Antibody variants against an RCK C-terminal domain-containing protein

The target is an RCK C-terminal domain-containing protein from Dorea formicigenerans: METSDLKNTDIKEIAEVFVDKRYAGKTVGEMEETQQITIFLVLRDDLSVLPQKNTILKLNDIIIIREPDL

We start from this antibody Fv, numbered sequentially along each chain: VH: QVQLVQSGAEVKKPGASVKVSCKASGYNFIESLPHWVRQAPGQGLEWMGRIDVLLGYIPYAPRLQDRVTMTRDTSTSTVYMELSSLRSEDTAVYYCARLINGSDPRSYWGQGTTVTVSS VL: DVVMTQSPLSLPVTLGQPASISCKSSQSLVRSIGSYNLNWFQQRPGQSPRRLIYEASNRVSGVPDRFSGSGSGTDFTLKISRVEAEDVGVYYCMQGWSILLTFGQGTRLEIK

The predicted pose of the binder on its target:
């Protein structure tokens, strides 16, 4: 796990985002590619889940992401 | 069942430090993200920071970042919040809380720890 | 910091009547993915807070249906359709759009 990537990210670029039904069922890899984001962590049922590219997102997951400027 | 049990009330003098503990049970502590929130008498809630237990990543509220330190002890499932250089306006009830909302959006709060700073 | 401003700060209400609480953010809470992380908490006298509403409009399990949340962008509202005696307390909005969480100042609801 590379905590340095998160620690080195400008805190203004870090967001917590709900996974709604548009994105439920997609993999982390698909989301990173299609949305041009980095997913650092998946929060599910009040617990951290370390993402892999094939991790499948579920409805109402929260993802901690680096959202690019604009 | 999720339980968050905090250490007892503290009375401190200005300039001192206080360290409040919060022992967690009933869930996977390693993967949790405990928050600290305080409330001065008759005032609103103020978020202080959180600790990502797994990653050791600790975003602090900017107003407090120079005086607050949060740590964890995974062997005892306990998180700590230490506030230094205490002032009278730090008198408050300090809560640890789980505020994460996955498929179960309930929040879980400790019982609160009263810290009184008086000269 | 994202500043959350609530109004009114004091809300006396006649039992059985509706109540409405506004929460405004200093910046839009919209993300490119389109998800809000806007929450409402209730703190009854002498108790720890509890979450009522998450993601602006979703009730937490066990919260009575007389509570509802709405809004988008910068403007959010908590409504109680018929105030009951047990609803006395302070209500807080909280944004989780930023990793640095912030609460509104609180709205004290009282029965008059």
């Amino acid at each position: 796990m590379e905590t340095s990537d998160l620690k080195n990210t400008d805190i203004k670029e870090i967001a917590e985002v709900f996974v709604d039904k548009r994105y439920a069922g997609k993999t982390v890899g698909e989301m990173e590619e299609t949305q041009q984001i980095t997913i650092f962590l998946v929060l599910r049922d009040d617990l951290s889940v370390l993402p892999q590219k094939n991790t499948i997102l579920k409805l109402n997951d929260i993802i901690i992401i680096r959202e690019p400027d604009l | 069942q999720v339980q968050l049990v905090q250490s007892g009330a503290e009375v401190k003098k200005p300039g001192a430090s206080v360290k409040v503990s919060c022992k967690a049970s009933g869930y996977n502590f390693i993967e949790s993200l405990p928050h600290w929130v305080r409330q001065a008498p008759g005032q609103g809630l103020e978020w202080m920071g959180r600790i990502d237990v797994l990653l050791g990543y600790i975003p602090y509220a900017p107003r407090l970042q120079d005086r607050v330190t949060m740590t964890r002890d995974t062997s005892t499932s306990t998180v700590y919040m230490e506030l230094s250089s205490l002032r009278s306006e730090d008198t408050a009830v300090y809560y640890c809380a789980r505020l994460i909302n996955g498929s179960d959006p309930r929040s879980y709060w400790g019982q609160g720890t009263t810290v009184t700073v008086s000269s | 910091d994202v500043v959350m401003t609530q109004s009114p700060l004091s809300l006396p209400v006649t039992l059985g009547q509706p109540a409405s609480i506004s929460c405004k953010s200093s910046q839009s809470l919209v993300r490119s993915i389109g998800s809000y992380n806007l929450n409402w908490f209730q703190q009854r006298p002498g108790q720890s807070p509890r979450r009522l509403i998450y993601e602006a409009s979703n009730r937490v399990s066990g919260v009575p249906d007389r509570f509802s949340g709405s809004g988008s962008g910068t403007d959010f509202t908590l409504k109680i359709s018929r105030v009951e005696a047990e609803d006395v307390g302070v209500y807080y909005c909280m944004q989780g759009w930023s990793i640095l969480l912030t609460f509104g100042q609180g709205t004290r609801l009282e029965i008059k």

All structures and binding outcomes here are computed predictions, with no experiment behind them.

1. We begin with H:E31D + L:I33D, where H: and L: mark the antibody's heavy and light chains; target residues carry no prefix. Set against the parent sequence, our best so far, this variant is predicted to be a far weaker binder. H:E31 normally rests against L47 and S48, and L:I33 against V17 and Y23. The candidate cannot be placed reliably on the target. Putting charge on a hydrophobic patch is a plausible cause, though either edit could contribute.

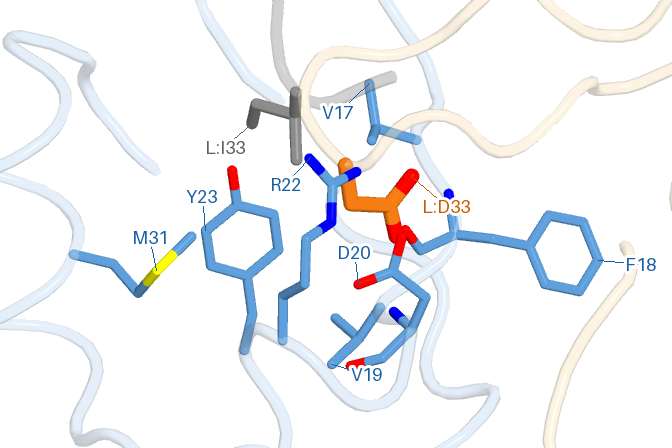
L:I33D overlaid on the parent pose, with the old side chain gray, the new one orange, and target residues including V17, R22 and Y23 blue. These views use one predicted model apiece and draw its polar contacts as dashes; a bond that most other predictions lack is treated as absent in the text.

2. L:I33D + L:N37A is likely, relative to the parent sequence, highly detrimental to predicted binding. Again no dependable pose emerges. In the parent, L:N37 only grazes E16 and F18, so suspicion falls on the repeated aspartate, although the asparagine might help shape CDR-L1.

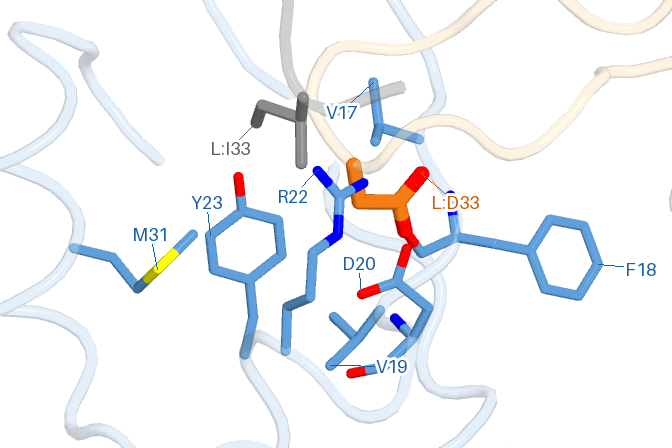
L:I33D overlaid on the parent pose, near target V17, F18 and Y23.

3. Versus the parent sequence, H:E31D + L:N37A is expected to bind far worse. L:I33 is intact this time, yet the placement is still uncertain. Shortening the side chain beside L47 and S48, trimming the one near E16 and F18, or both together must matter, so we cannot blame the earlier results on L:I33D alone.

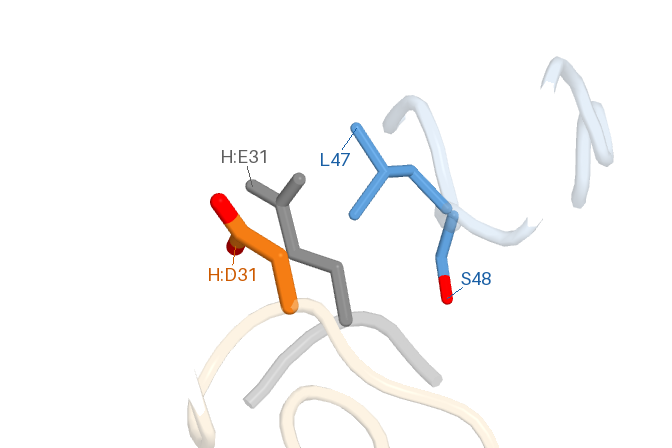
H:E31D beside target L47 and S48.

4. The L:S32H + L:I33E variant, set against the parent sequence, is modelled as a far weaker binder. L:S32 ordinarily hydrogen-bonds to E67, while L:I33 covers V17 and Y23. Without a trustworthy pose, we can only infer that histidine crowds the serine's site, or that glutamate is unwelcome on a nonpolar patch with an acid nearby.

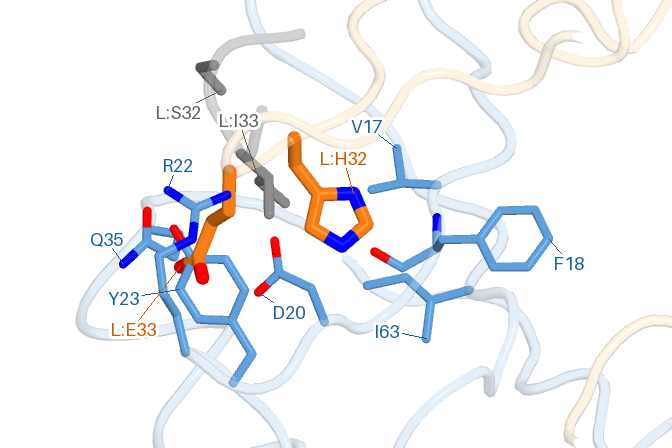
L:S32H + L:I33E overlaid on the parent pose, near target V17, Y23 and Q35.

5. H:S103G + L:W97R is predicted to benefit binding relative to the parent sequence. In CDR-L3, a tryptophan that skims A15 and E16 becomes an arginine that forms a salt bridge with E67 and pairs its backbone with that of E16. In CDR-H3, the serine's hydrogen bond to D45 gives way to a main-chain bond between glycine and N60, and H:I100 leaves L43. Charge complementarity and backbone freedom may both help. We carry both edits forward.

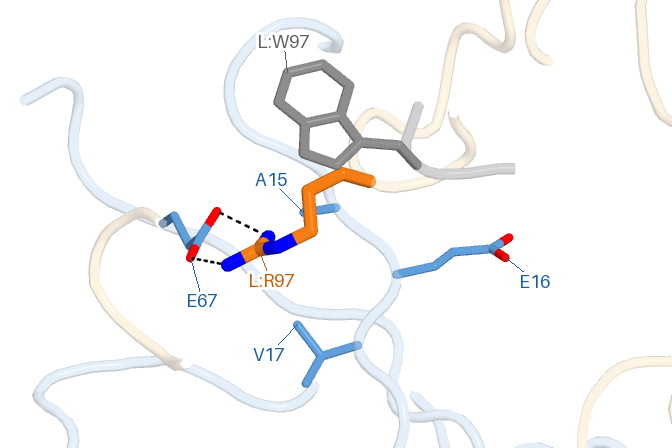
L:W97R with target A15, E16, V17 and E67.

6. Versus the parent sequence, H:D52F is computed to bind better. This CDR-H2 aspartate hardly reaches L41 and S48, whereas phenylalanine settles against L41 and I64, and nearby H:L54 gains contact with L50. Here a single edit earns the credit, probably because a nonpolar ring covers hydrophobic surface where a carboxylate is costly to bury. It joins the parent sequence.

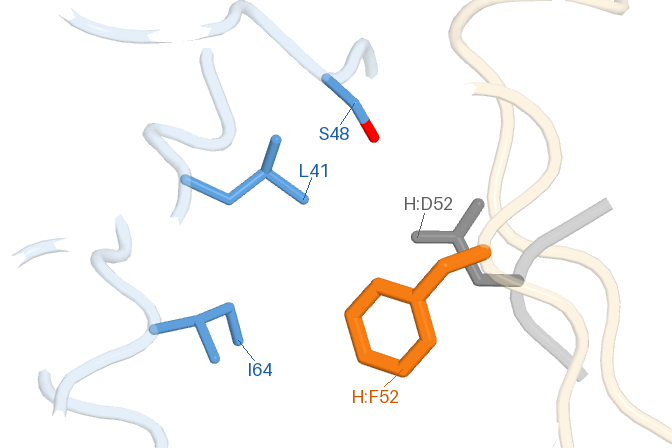
H:D52F with target L41, S48 and I64.

7. The H:N28T + L:L101Y variant is predicted to be about as good a binder as the parent sequence. H:T28 merely brushes L47, as the asparagine does. L:L101 has no consistent partner, while the tyrosine lies against E16 and hydrogen-bonds to it. Elsewhere, L:R31 gains a salt bridge with E67 and H:G103 loses its bond to N60, so gains and losses may cancel. Neither edit is kept.

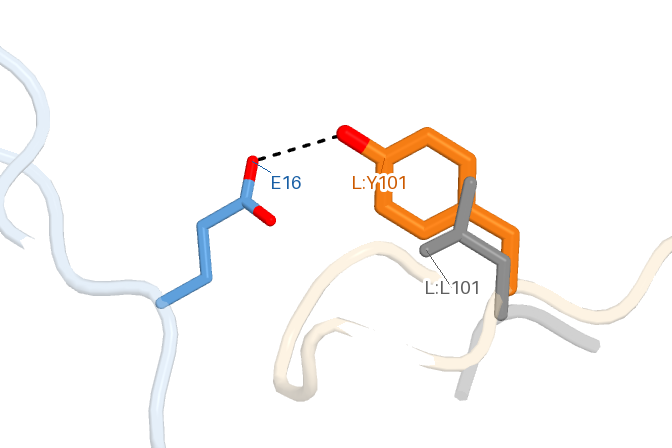
L:L101Y beside target E16.

8. H:G103A + L:R97Y is expected to be detrimental to binding, relative to the parent sequence. Alanine gives up the backbone bond to N60, and tyrosine gives up both the E16 backbone bond and the E67 salt bridge. Like the original tryptophan, it only skims A15 and E16, suggesting that an aromatic ring offers little here. L:R31 picks up E67, apparently without making up the difference. The parent stands.

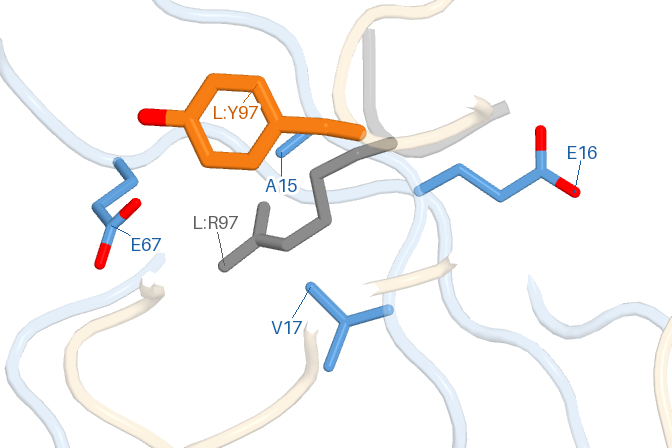
L:R97Y with target A15, E16, V17 and E67.

9. Versus the parent sequence, L:L101Y alone is modelled to bind about equally well. Tyrosine again reaches E16 and forms its hydrogen bond, while the CDR-L1 contacts with R22 and E67 rearrange, with some lost. An added hydrogen bond need not be a net gain, since polar groups must give up water to form it. We keep the leucine.

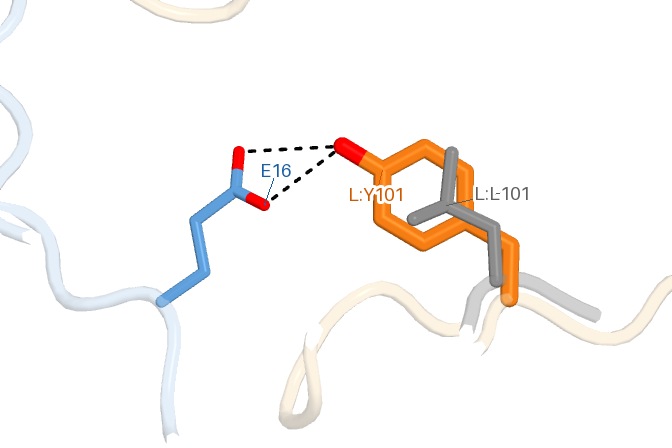
L:L101Y and target residue E16.

10. The H:G56P + L:G96L variant, set against the parent sequence, is a far weaker binder in the prediction. Proline makes fuller contact with K7, but leucine loses the glycine's faint touch on E16, and the antibody shifts on the target. Some new CDR-H2 packing appears, while H:F52 leaves L41, H:L33 leaves L43, and H:E31 loses its backbone pairing with S48. Either proline's rigidity or leucine's bulk could be distorting a loop.

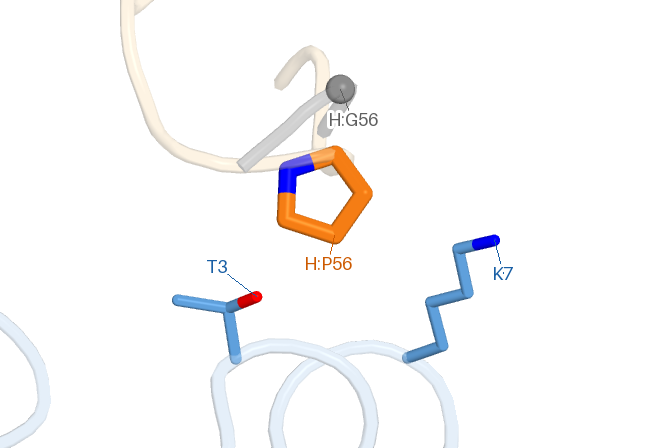
H:G56P near target T3 and K7.

11. H:E31D + L:S35T is likely detrimental to modelled binding, relative to the parent sequence. Aspartate still lies against L47 and S48 but loses the backbone-to-backbone bond with S48. Threonine gives up the serine's packing against V17 and F18 and its hydrogen bond to the F18 backbone, perhaps because a branched side chain fits poorly. Either loss could account for the result, and both edits are dropped.

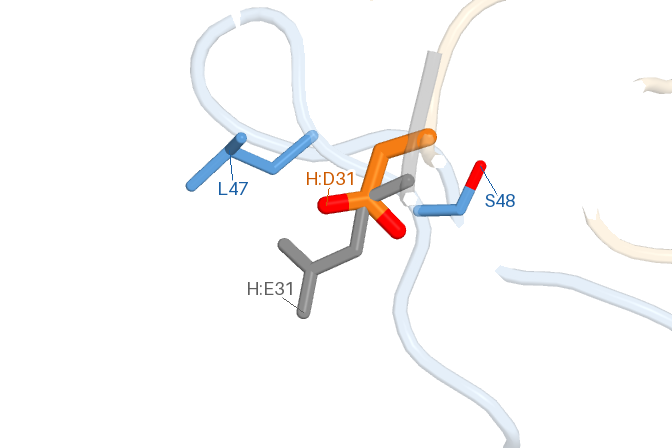
H:E31D with target L47 and S48.

12. Versus the parent sequence, L:G34A + L:G96A is predicted to bind better. The backbone of L:A34 now hydrogen-bonds to Y23 as well as R22, while L:A96 remains at the fringe of E16. In CDR-H3, H:I100 moves from D46 to I62, and H:N101 takes up contact with D46. Alanine may steady these light-chain loops while adding little bulk, though we cannot say which edit matters more. Both go forward.

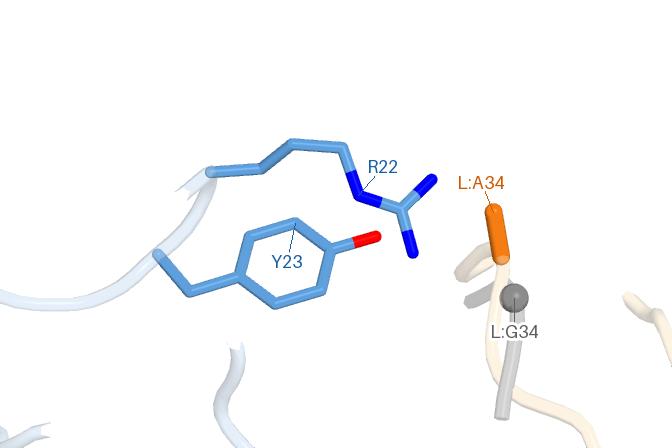
L:G34A beside target R22 and Y23.

13. The H:G102I + L:I33R variant is computed to be a far weaker binder than the parent sequence. No convincing pose is found. In the parent, H:G102 pairs its backbone with those of D45 and D46, an approach that isoleucine could obstruct. L:I33 by now nestles among V17, Y23, Q35 and I37. Charges of either sign there accompany large predicted losses, though always alongside another edit.

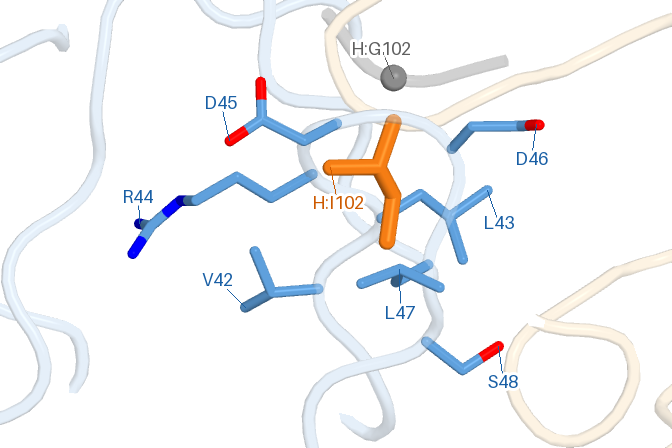
H:G102I overlaid on the parent pose, near target L43, D45 and D46.

14. H:E31S is expected to hurt binding relative to the parent sequence. Serine keeps the contacts with L47 and S48 and even adds a hydrogen bond to the S48 backbone, so the local contacts do not explain the result. The cost may lie farther away, where H:N101 and H:G102 let go of D46 and L:R31 leaves L70. Glutamate stays.

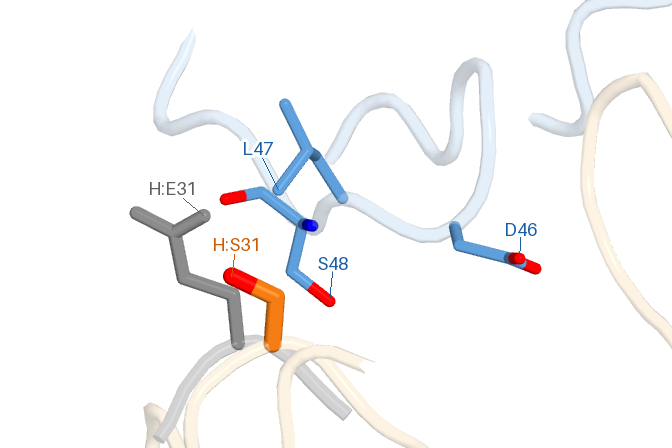
H:E31S with target D46, L47 and S48.

15. Versus the parent sequence, L:S32N + L:Y54T is modelled to bind worse. Asparagine retains the backbone bond to E67 but loses the serine's side-chain hydrogen bond and packing there. In the framework, threonine appears too short to replace the tyrosine ring against F18. CDR-H3 also loses contacts with D45, D46 and I62. The two edits cannot be separated, and neither is kept.

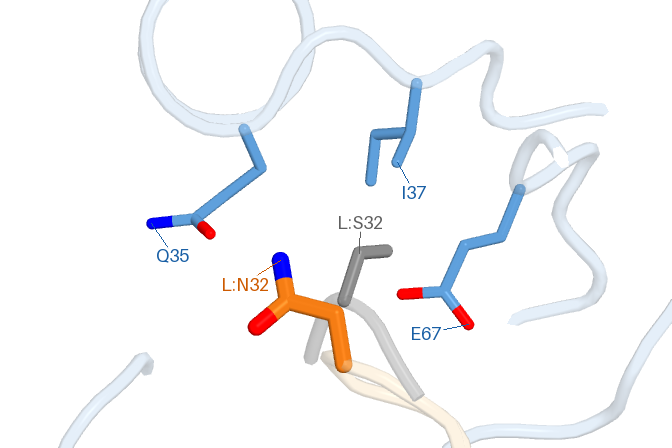
L:S32N near target Q35, I37 and E67.

The best design overall is candidate 12, which carries H:D52F + H:S103G + L:G34A + L:G96A + L:W97R and is predicted to bind far better than the start: VH: QVQLVQSGAEVKKPGASVKVSCKASGYNFIESLPHWVRQAPGQGLEWMGRIFVLLGYIPYAPRLQDRVTMTRDTSTSTVYMELSSLRSEDTAVYYCARLINGGDPRSYWGQGTTVTVSS VL: DVVMTQSPLSLPVTLGQPASISCKSSQSLVRSIASYNLNWFQQRPGQSPRRLIYEASNRVSGVPDRFSGSGSGTDFTLKISRVEAEDVGVYYCMQARSILLTFGQGTRLEIK

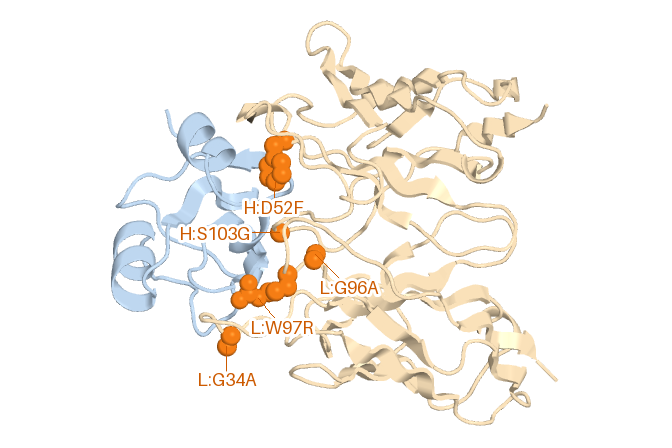
The final complex, with the target pale blue, the antibody pale orange, and side chains that differ from the start as orange spheres.

So what does this target want? The predictions favor nonpolar side chains on its hydrophobic patches. The clearest case is H:F52 against L41 and I64. Paired edits also point to L:I33 against V17 and Y23, and to the ring of L:Y54 against F18.

At the target's acidic residues, the favored design places arginines: L:R97 at E67, along with the unvaried H:R50 at E16 and H:R98 at D46. Where loops approach closely, the predictions favor small residues, with H:G102 and H:G103 pairing with the target backbone, L:S32 and L:S35 hydrogen-bonding to E67 and F18, and L:A34 and L:A96 possibly steadying their loops. Beside L47 and S48, they prefer H:E31 to the shorter replacements tried.

They argue against charge in place of L:I33, an aromatic ring in place of L:R97, and bulky or rigid replacements for loop glycines, though each warning rests on paired edits. They also give no reason to chase an extra hydrogen bond without checking what the rest of the interface gives up.